User: The target is the IrrE N-terminal-like domain-containing protein.

Target sequence: MIDALIAEAEARGFNVRWHRGGPKAAWIPTRNIVTVRVGMDDATTLCALAHELGHAHYGDPPGHHGAHELRADRFAARLLVSPAEYAAAEALYGPQLSLIAHELGVTVKVLKTWITLYERTAA

Starting binder: MSKEDYERIYEIAKGGGSITDLRRYLAFLNALVPDPVVEEWLRMIKNGASDEEIKEAIKEKAEQ

The predicted pose of the binder on its target:
């Protein structure tokens, strides 16, 4: 799945690269580059990629601002989790966030972000 | 999107990944370039369409 996402991003003019060491990922808007650190587990890699593609999607400027970080977190959460997927995982494990996140193949941070978004739209 | 794009989507759908993987892929595509056809497939998934129903809808579009 990650390889297919990278291919679609590159077809649409985003350059996706891999790096060693340093931050988990970065959006480099002056070069139109998303870079992701090698050696992370699949869930961490997927979530990091989705977050940075959020920055690329919105055309965020260099540097990180809290509002742009929150928007990128929300982009990743909406991309990676749906109400039906959450409900199925919760039925298996109950309200145990770490087990649900593992079942969904996402980080706990992304799952928590999604739950906050879903509670606001479901209210 | 082009016919070639829909053909590629069908190849990914046939690849036997989970419905979650397909939904993520479609959601990503639609976020990059909004497309009413992809939006309909996402709506079908949201409404509980089976894997077979989704794959058939994608196949029909790819074969146009």
């Amino acid at each position: 799945m990650i390889d297919a996402l990278i291919a679609e991003a590159e077809a649409r003019g985003f350059n996706v690269r891999w790096h060693r060491g340093g931050p988990k990922a970065a959006w480099i808007p002056t070069r139109n580059i998303v870079t992701v650190r090698v050696g992370m587990d699949d869930a961490t890699t997927l979530c990091a990629l989705a977050h940075e593609l959020g920055h690329a999607h919105y055309g965020d400027p260099p540097g990180h601002h809290g509002a742009h970080e929150l928007r990128a977190d929300r982009f990743a959460a909406r991309l990676l989790v749906s109400p039906a997927e959450y409900a199925a995982a919760e039925a298996l494990y109950g309200p145990q966030l770490s087990l649900i996140a593992h079942e969904l193949g996402v980080t706990v941070k992304v799952l928590k972000t999604w739950i906050t978004l879903y509670e606001r739209t479901a209210a | 999107m082009s016919k070639e794009d829909y053909e590629r989507i069908y190849e990914i759908a046939k690849g036997g990944g989970s419905i979650t993987d397909l939904r993520r892929y479609l959601a990503f595509l639609n976020a990059l370039v909004p497309d009413p056809v992809v939006e309909e497939w996402l709506r079908m998934i949201k409404n509980g369409a089976s894997d077979e129903e989704i794959k058939e809808a994608i196949k029909e579009k790819a074969e146009q």

Reply: All structures and binding outcomes here are computed predictions, untested by experiment.

User: The first mutant combines T20S and L32F in the binder's second helix. T20 hydrogen-bonds to and rests against target E85, while L32 lies against target R12 and F14. Is the pair predicted to improve binding, or is it a liability?

Reply: It's a predicted liability, so the starting binder remains the current lead. S20 keeps the hydrogen bond but loses the packing. F32 additionally reaches target H57, while binder V33 loses touch with target R12. Lost packing may be the cost, but neither mutation can be blamed alone.

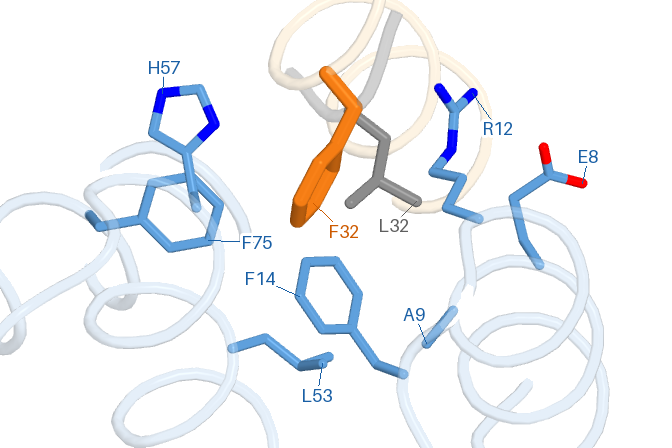
L32F near target R12, F14 and H57, with the old side chain gray, the new one orange and target residues blue. In every panel, a dashed line is a polar contact in that particular model; some don't hold up in repeat predictions, and the text doesn't count them.

User: Binder R24, in helix 2, touches target M1 and L80 and hydrogen-bonds to the backbone of L80 and L104. Is R24W expected to bind better than the current lead?

Reply: No, it's predicted to be a far poorer binder, with no reliable bound position. Tryptophan probably cannot replace arginine's guanidinium group, which donates hydrogen bonds to several backbone carbonyls at once.

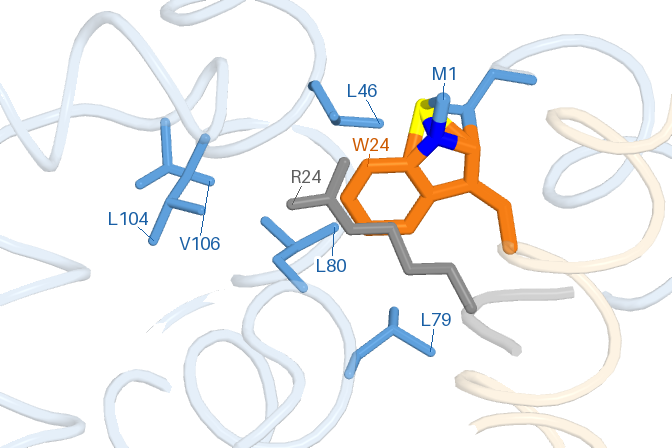
R24W near target M1, L80 and L104.

User: Binder L29, also in helix 2, leans on target E8. Does L29V reduce predicted affinity?

Reply: Yes, it seems to drop sharply, and no convincing complex forms. Valine is shorter and branches nearer the backbone, but the contacts don't explain so large a loss.

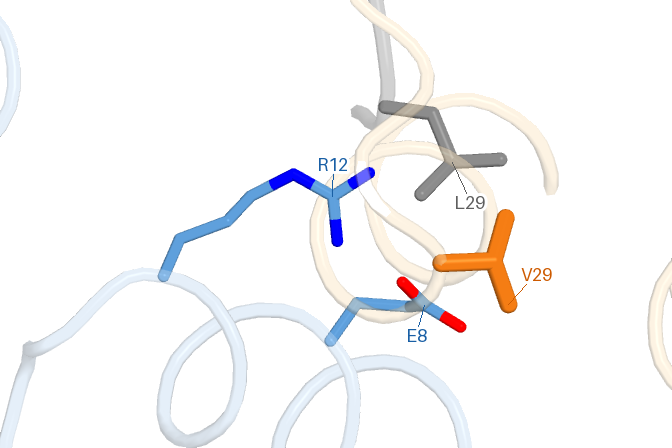
L29V overlaid on the current lead's pose, near target E8 and R12.

User: Should I expect L32R, replacing the leucine against target R12 and F14, to leave binding intact or change it?

Reply: Expect a large change for the worse. The binder's placement becomes uncertain, plausibly because a charged group suits the nonpolar contact with F14 poorly.

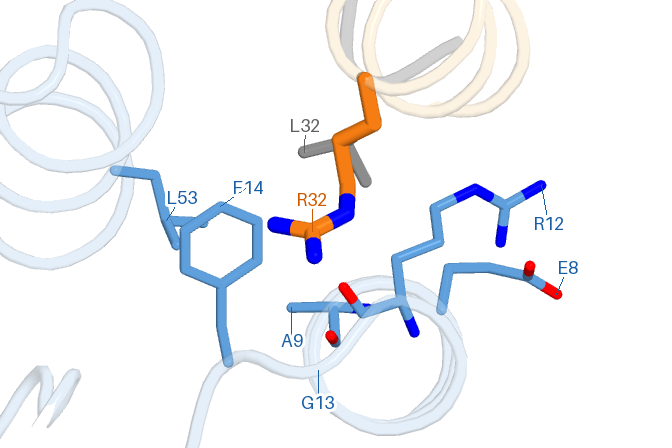
L32R overlaid on the current lead's pose, near target R12 and F14.

User: L32E puts the opposite charge at that same leucine. Is this mutant predicted to bind worse than the current lead?

Reply: Yes, far worse, again without a dependable pose. Glutamate could in principle pair with target R12, but that apparently cannot make up for leucine's hydrophobic packing.

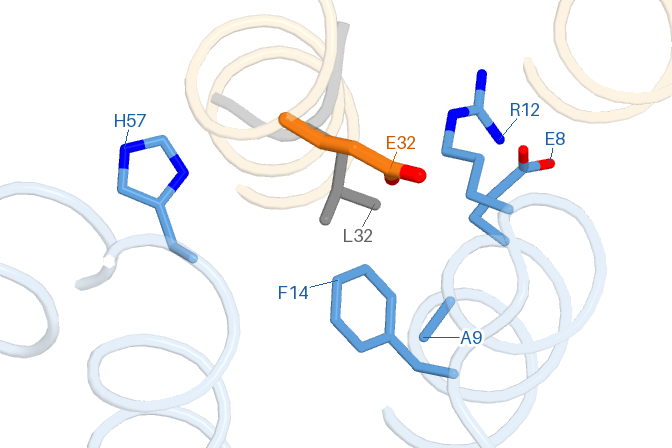
L32E overlaid on the current lead's pose, near target R12, F14 and H57.

User: Good or bad for predicted binding: L32D, a shorter acid in that spot?

Reply: Very bad, with no clear binding mode predicted. Since both charge signs fail, the position likely needs a nonpolar side chain.

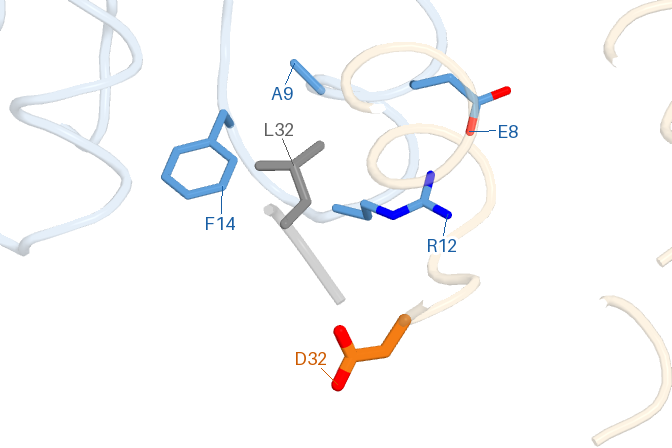
L32D overlaid on the current lead's pose, near target E8, R12 and F14.

User: Binder D21, early in helix 2, touches target M1. Does D21M improve modelled binding, or is it a liability?

Reply: It's a serious predicted liability, leaving the binder without a settled position. The contact with M1 doesn't explain why aspartate is preferred.

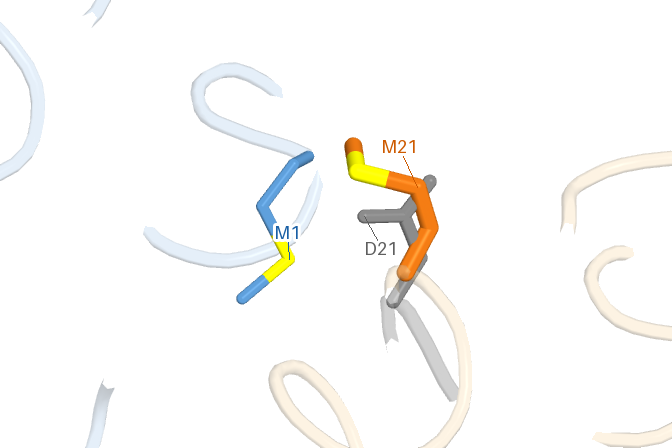
D21M beside target M1.

User: In helix 2, L29 touches target E8, while A31 touches target F75 and hydrogen-bonds through its backbone to H57. Is the L29R and A31L mutant a better binder than the current lead?

Reply: No, it's predicted to be much poorer and cannot be placed with confidence. Leucine might crowd target F75, or arginine might repel target R12, but their effects can't be separated.

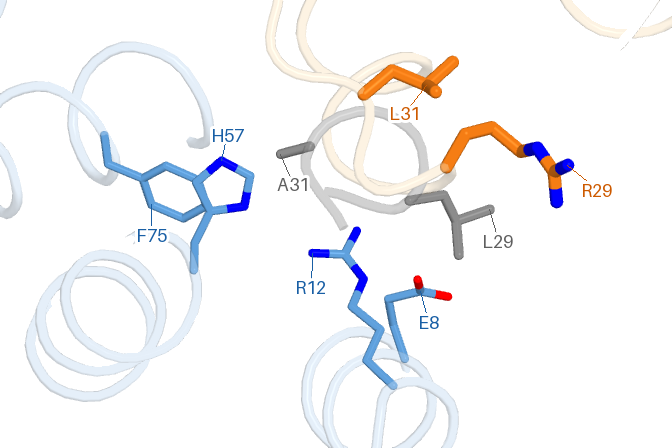
L29R and A31L near target E8, R12, H57 and F75.

User: Binder R23, in helix 2, hydrogen-bonds to the backbone of target L79 and L80, touches S82 and forms a salt bridge with E85. Does R23F reduce affinity?

Reply: Yes, predicted affinity falls steeply. F23 rests on target V81 and S82, without the hydrogen bonds or salt bridge. Contacts appear elsewhere, from binder T20's backbone to target E85, binder A27 to target L79 and binder K46 to target P83, but they apparently cannot replace arginine's polar network.

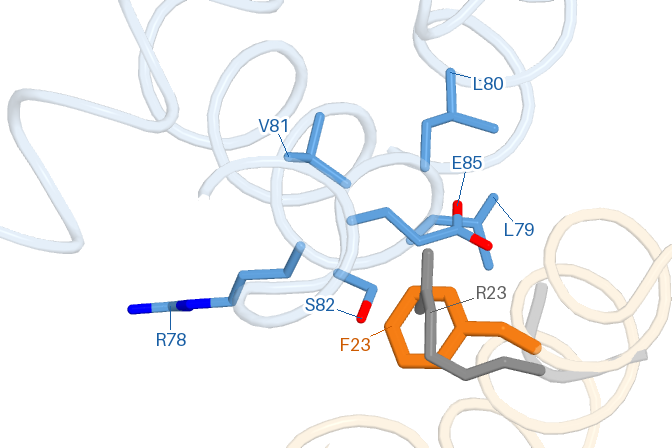
R23F near target L79, L80, V81, S82 and E85.

User: Binder A27, midway along helix 2, only grazes target L79. Should I expect A27D to leave binding intact or change it?

Reply: Expect it to become much worse. No trustworthy pose emerges, perhaps because aspartate must shed water to fit into a tight space beside a leucine.

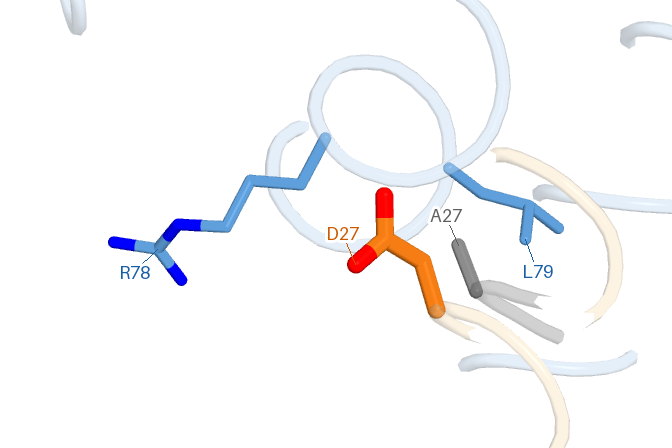
A27D near target R78 and L79.

User: T20N with A27W replaces the threonine bonded to target E85 and the alanine brushing target L79. Is this mutant worse at binding than the current lead?

Reply: Yes, it's predicted to be far worse, and its bound arrangement is unresolved. Tryptophan may be too bulky there, though T20N could also contribute.

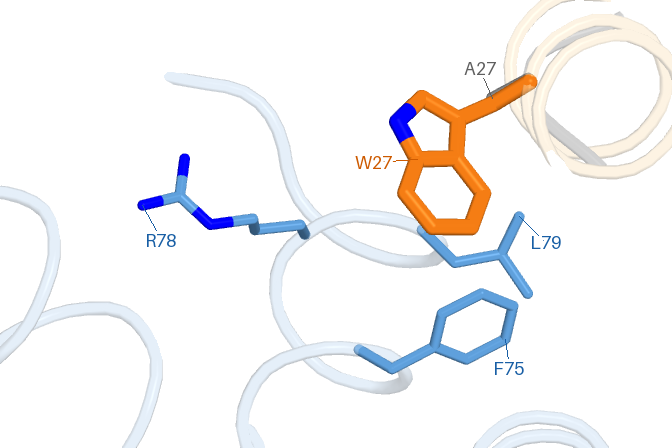
A27W overlaid on the current lead's pose, near target F75, R78 and L79.

User: Good or bad for binding: R23W with A27Y, replacing the arginine bonded to target L79, L80 and E85 along with that same alanine?

Reply: Very bad in the prediction, which finds no credible complex. Losing arginine's polar bonds and crowding position 27 are both plausible causes. The starting binder is still the current lead.

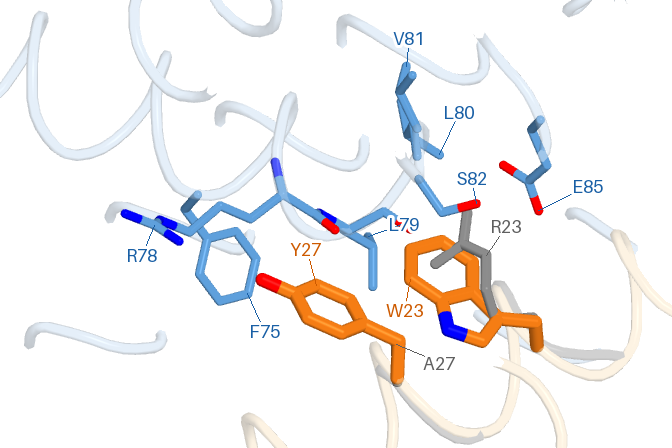
R23W and A27Y overlaid on the current lead's pose, near target F75, L79, L80 and E85.

User: Binder K46, in helix 3, makes no lasting contact with the target. Does K46E improve binding, or is it a liability?

Reply: It greatly improves predicted binding, and this mutant becomes the current lead. E46 hydrogen-bonds to target S82 and the backbone of A84, and nestles against P83 and A84. A target helix begins here, and exposed backbone NH groups at a helix start welcome a negative charge, so glutamate probably adds an anchor by capping it. The gain comes despite lost hydrogen bonds from binder T20 to target E85 and binder A31 to target H57. Binder R8 also moves away from the like-charged target R12.

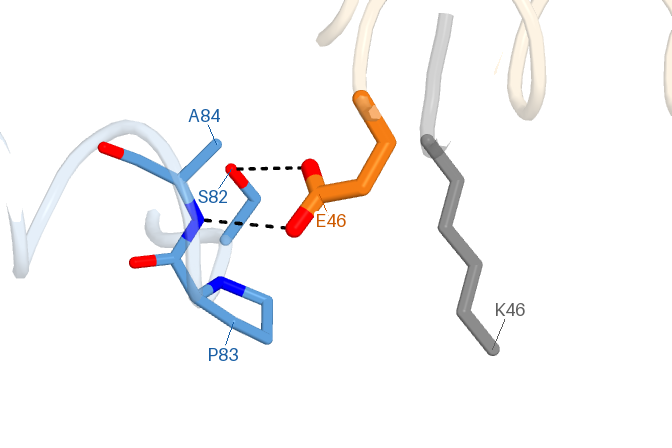
K46E near target S82, P83 and A84.

User: With K46E in place, L29 still rests on target E8. Is the L29V version of this design a better binder than the current lead?

Reply: Yes, it's predicted to be better, and L29V is carried forward. V29 still touches target E8, and binder R8 returns near target R12, so the contacts don't explain the gain. The same mutation fares very poorly in the starting binder. Perhaps the E46 anchor holds the complex steady enough for a smaller side chain to fit well.

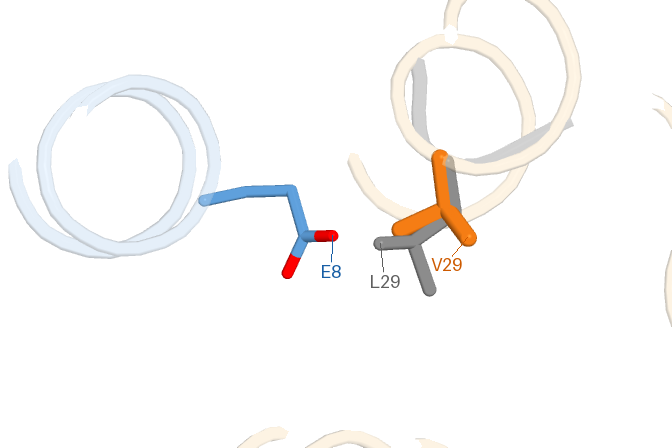
L29V beside target E8.

User: Binder F28, in helix 2, sits among target L5, E8, A9, L53, F75 and L79. V33, in the following loop, touches target R12. Do F28L and V33E together reduce affinity?

Reply: No, predicted affinity rises, and both join the current lead. L28 occupies the same largely hydrophobic pocket, giving up only target A9. E33 keeps the contact with target R12 and adds a salt bridge. That charge pairing is a plausible benefit, but neither mutation is tested alone.

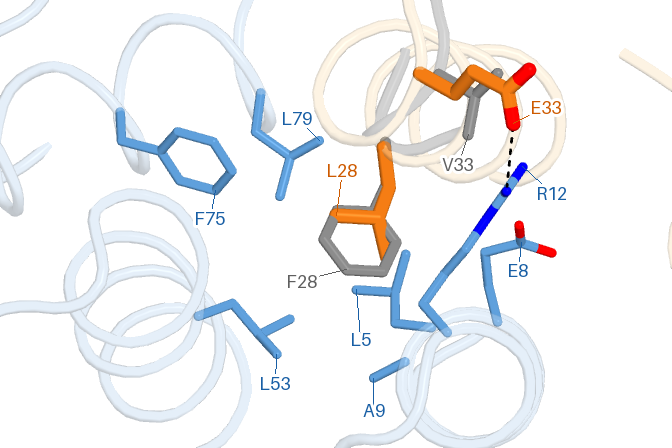
F28L and V33E near target L5, R12, L53, F75 and L79.

User: Binder G15, in helix 1, has no consistent target contact. Should I expect G15K to leave binding intact or change it?

Reply: Expect it to stay about the same, so the current lead keeps glycine. Lysine doesn't engage the target either, probably because the position lies too far from the interface.

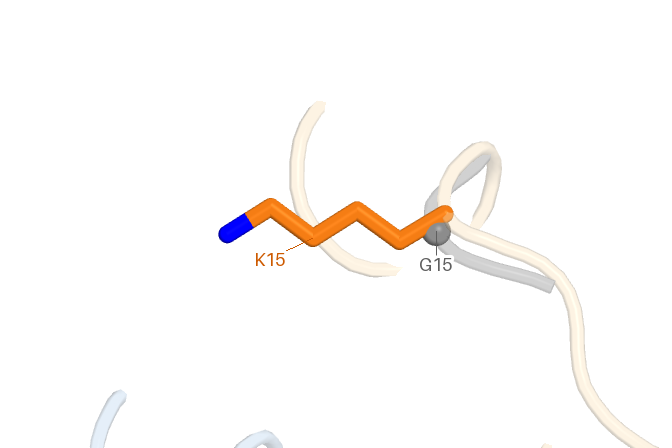
G15K, with no target residue close enough to be drawn.

User: R24L replaces the arginine that touches target M1 and bonds to the backbone of L80 and L104. Is this mutant worse at binding than the current lead?

Reply: Yes, it's predicted to be far worse. L24 touches target M1, L5, L46, L79 and L80, but the backbone hydrogen bonds vanish. Binder R23 also loses its packing and salt bridge with target E85, and binder I12 parts from target A4. As with R24W, a hydrophobic side chain seems no substitute for arginine's hydrogen bonds.

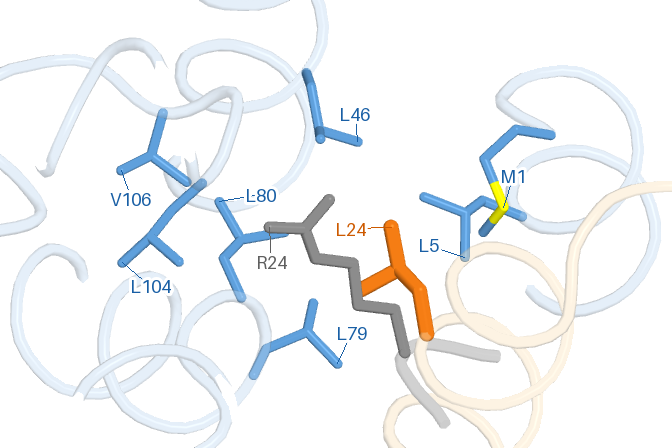
R24L near target M1, L5, L46, L79, L80 and L104.

User: Which design is best overall, and what does this target want from a binder?

Reply: The best carries F28L, L29V, V33E and K46E, and is predicted to bind far better than the start, with a confidently modelled interface.

Final sequence: MSKEDYERIYEIAKGGGSITDLRRYLALVNALEPDPVVEEWLRMIENGASDEEIKEAIKEKAEQ

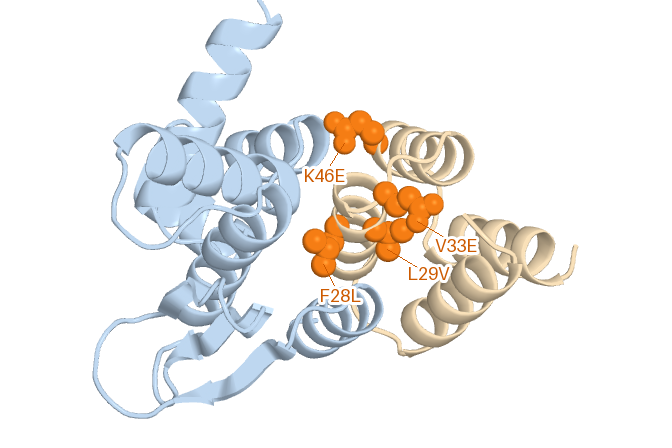
The final complex, with the target pale blue, the binder pale orange and side chains that differ from the start as orange spheres.

The predictions favor a binder whose second helix combines polar anchors with hydrophobic packing. Arginines at 23 and 24 grip the target backbone at L79, L80 and L104, with R23 also pairing with target E85. A nonpolar residue at 28 fills the pocket lined by target L5, L53, F75 and L79, and leucine at 32 lies against target R12 and H57.

Around that core, they favor glutamate at 46 to meet target S82 and A84, and glutamate at 33, tested only alongside F28L, to pair with target R12. Valine at 29 is favored only once E46 is present.

They disfavor trading either arginine for a hydrophobic residue, charging position 32 or replacing D21 with methionine. Alanine looks safest at 27 and 31: aspartate at 27 fares very poorly, as do bulky residues at either position, though those appear only in double mutants.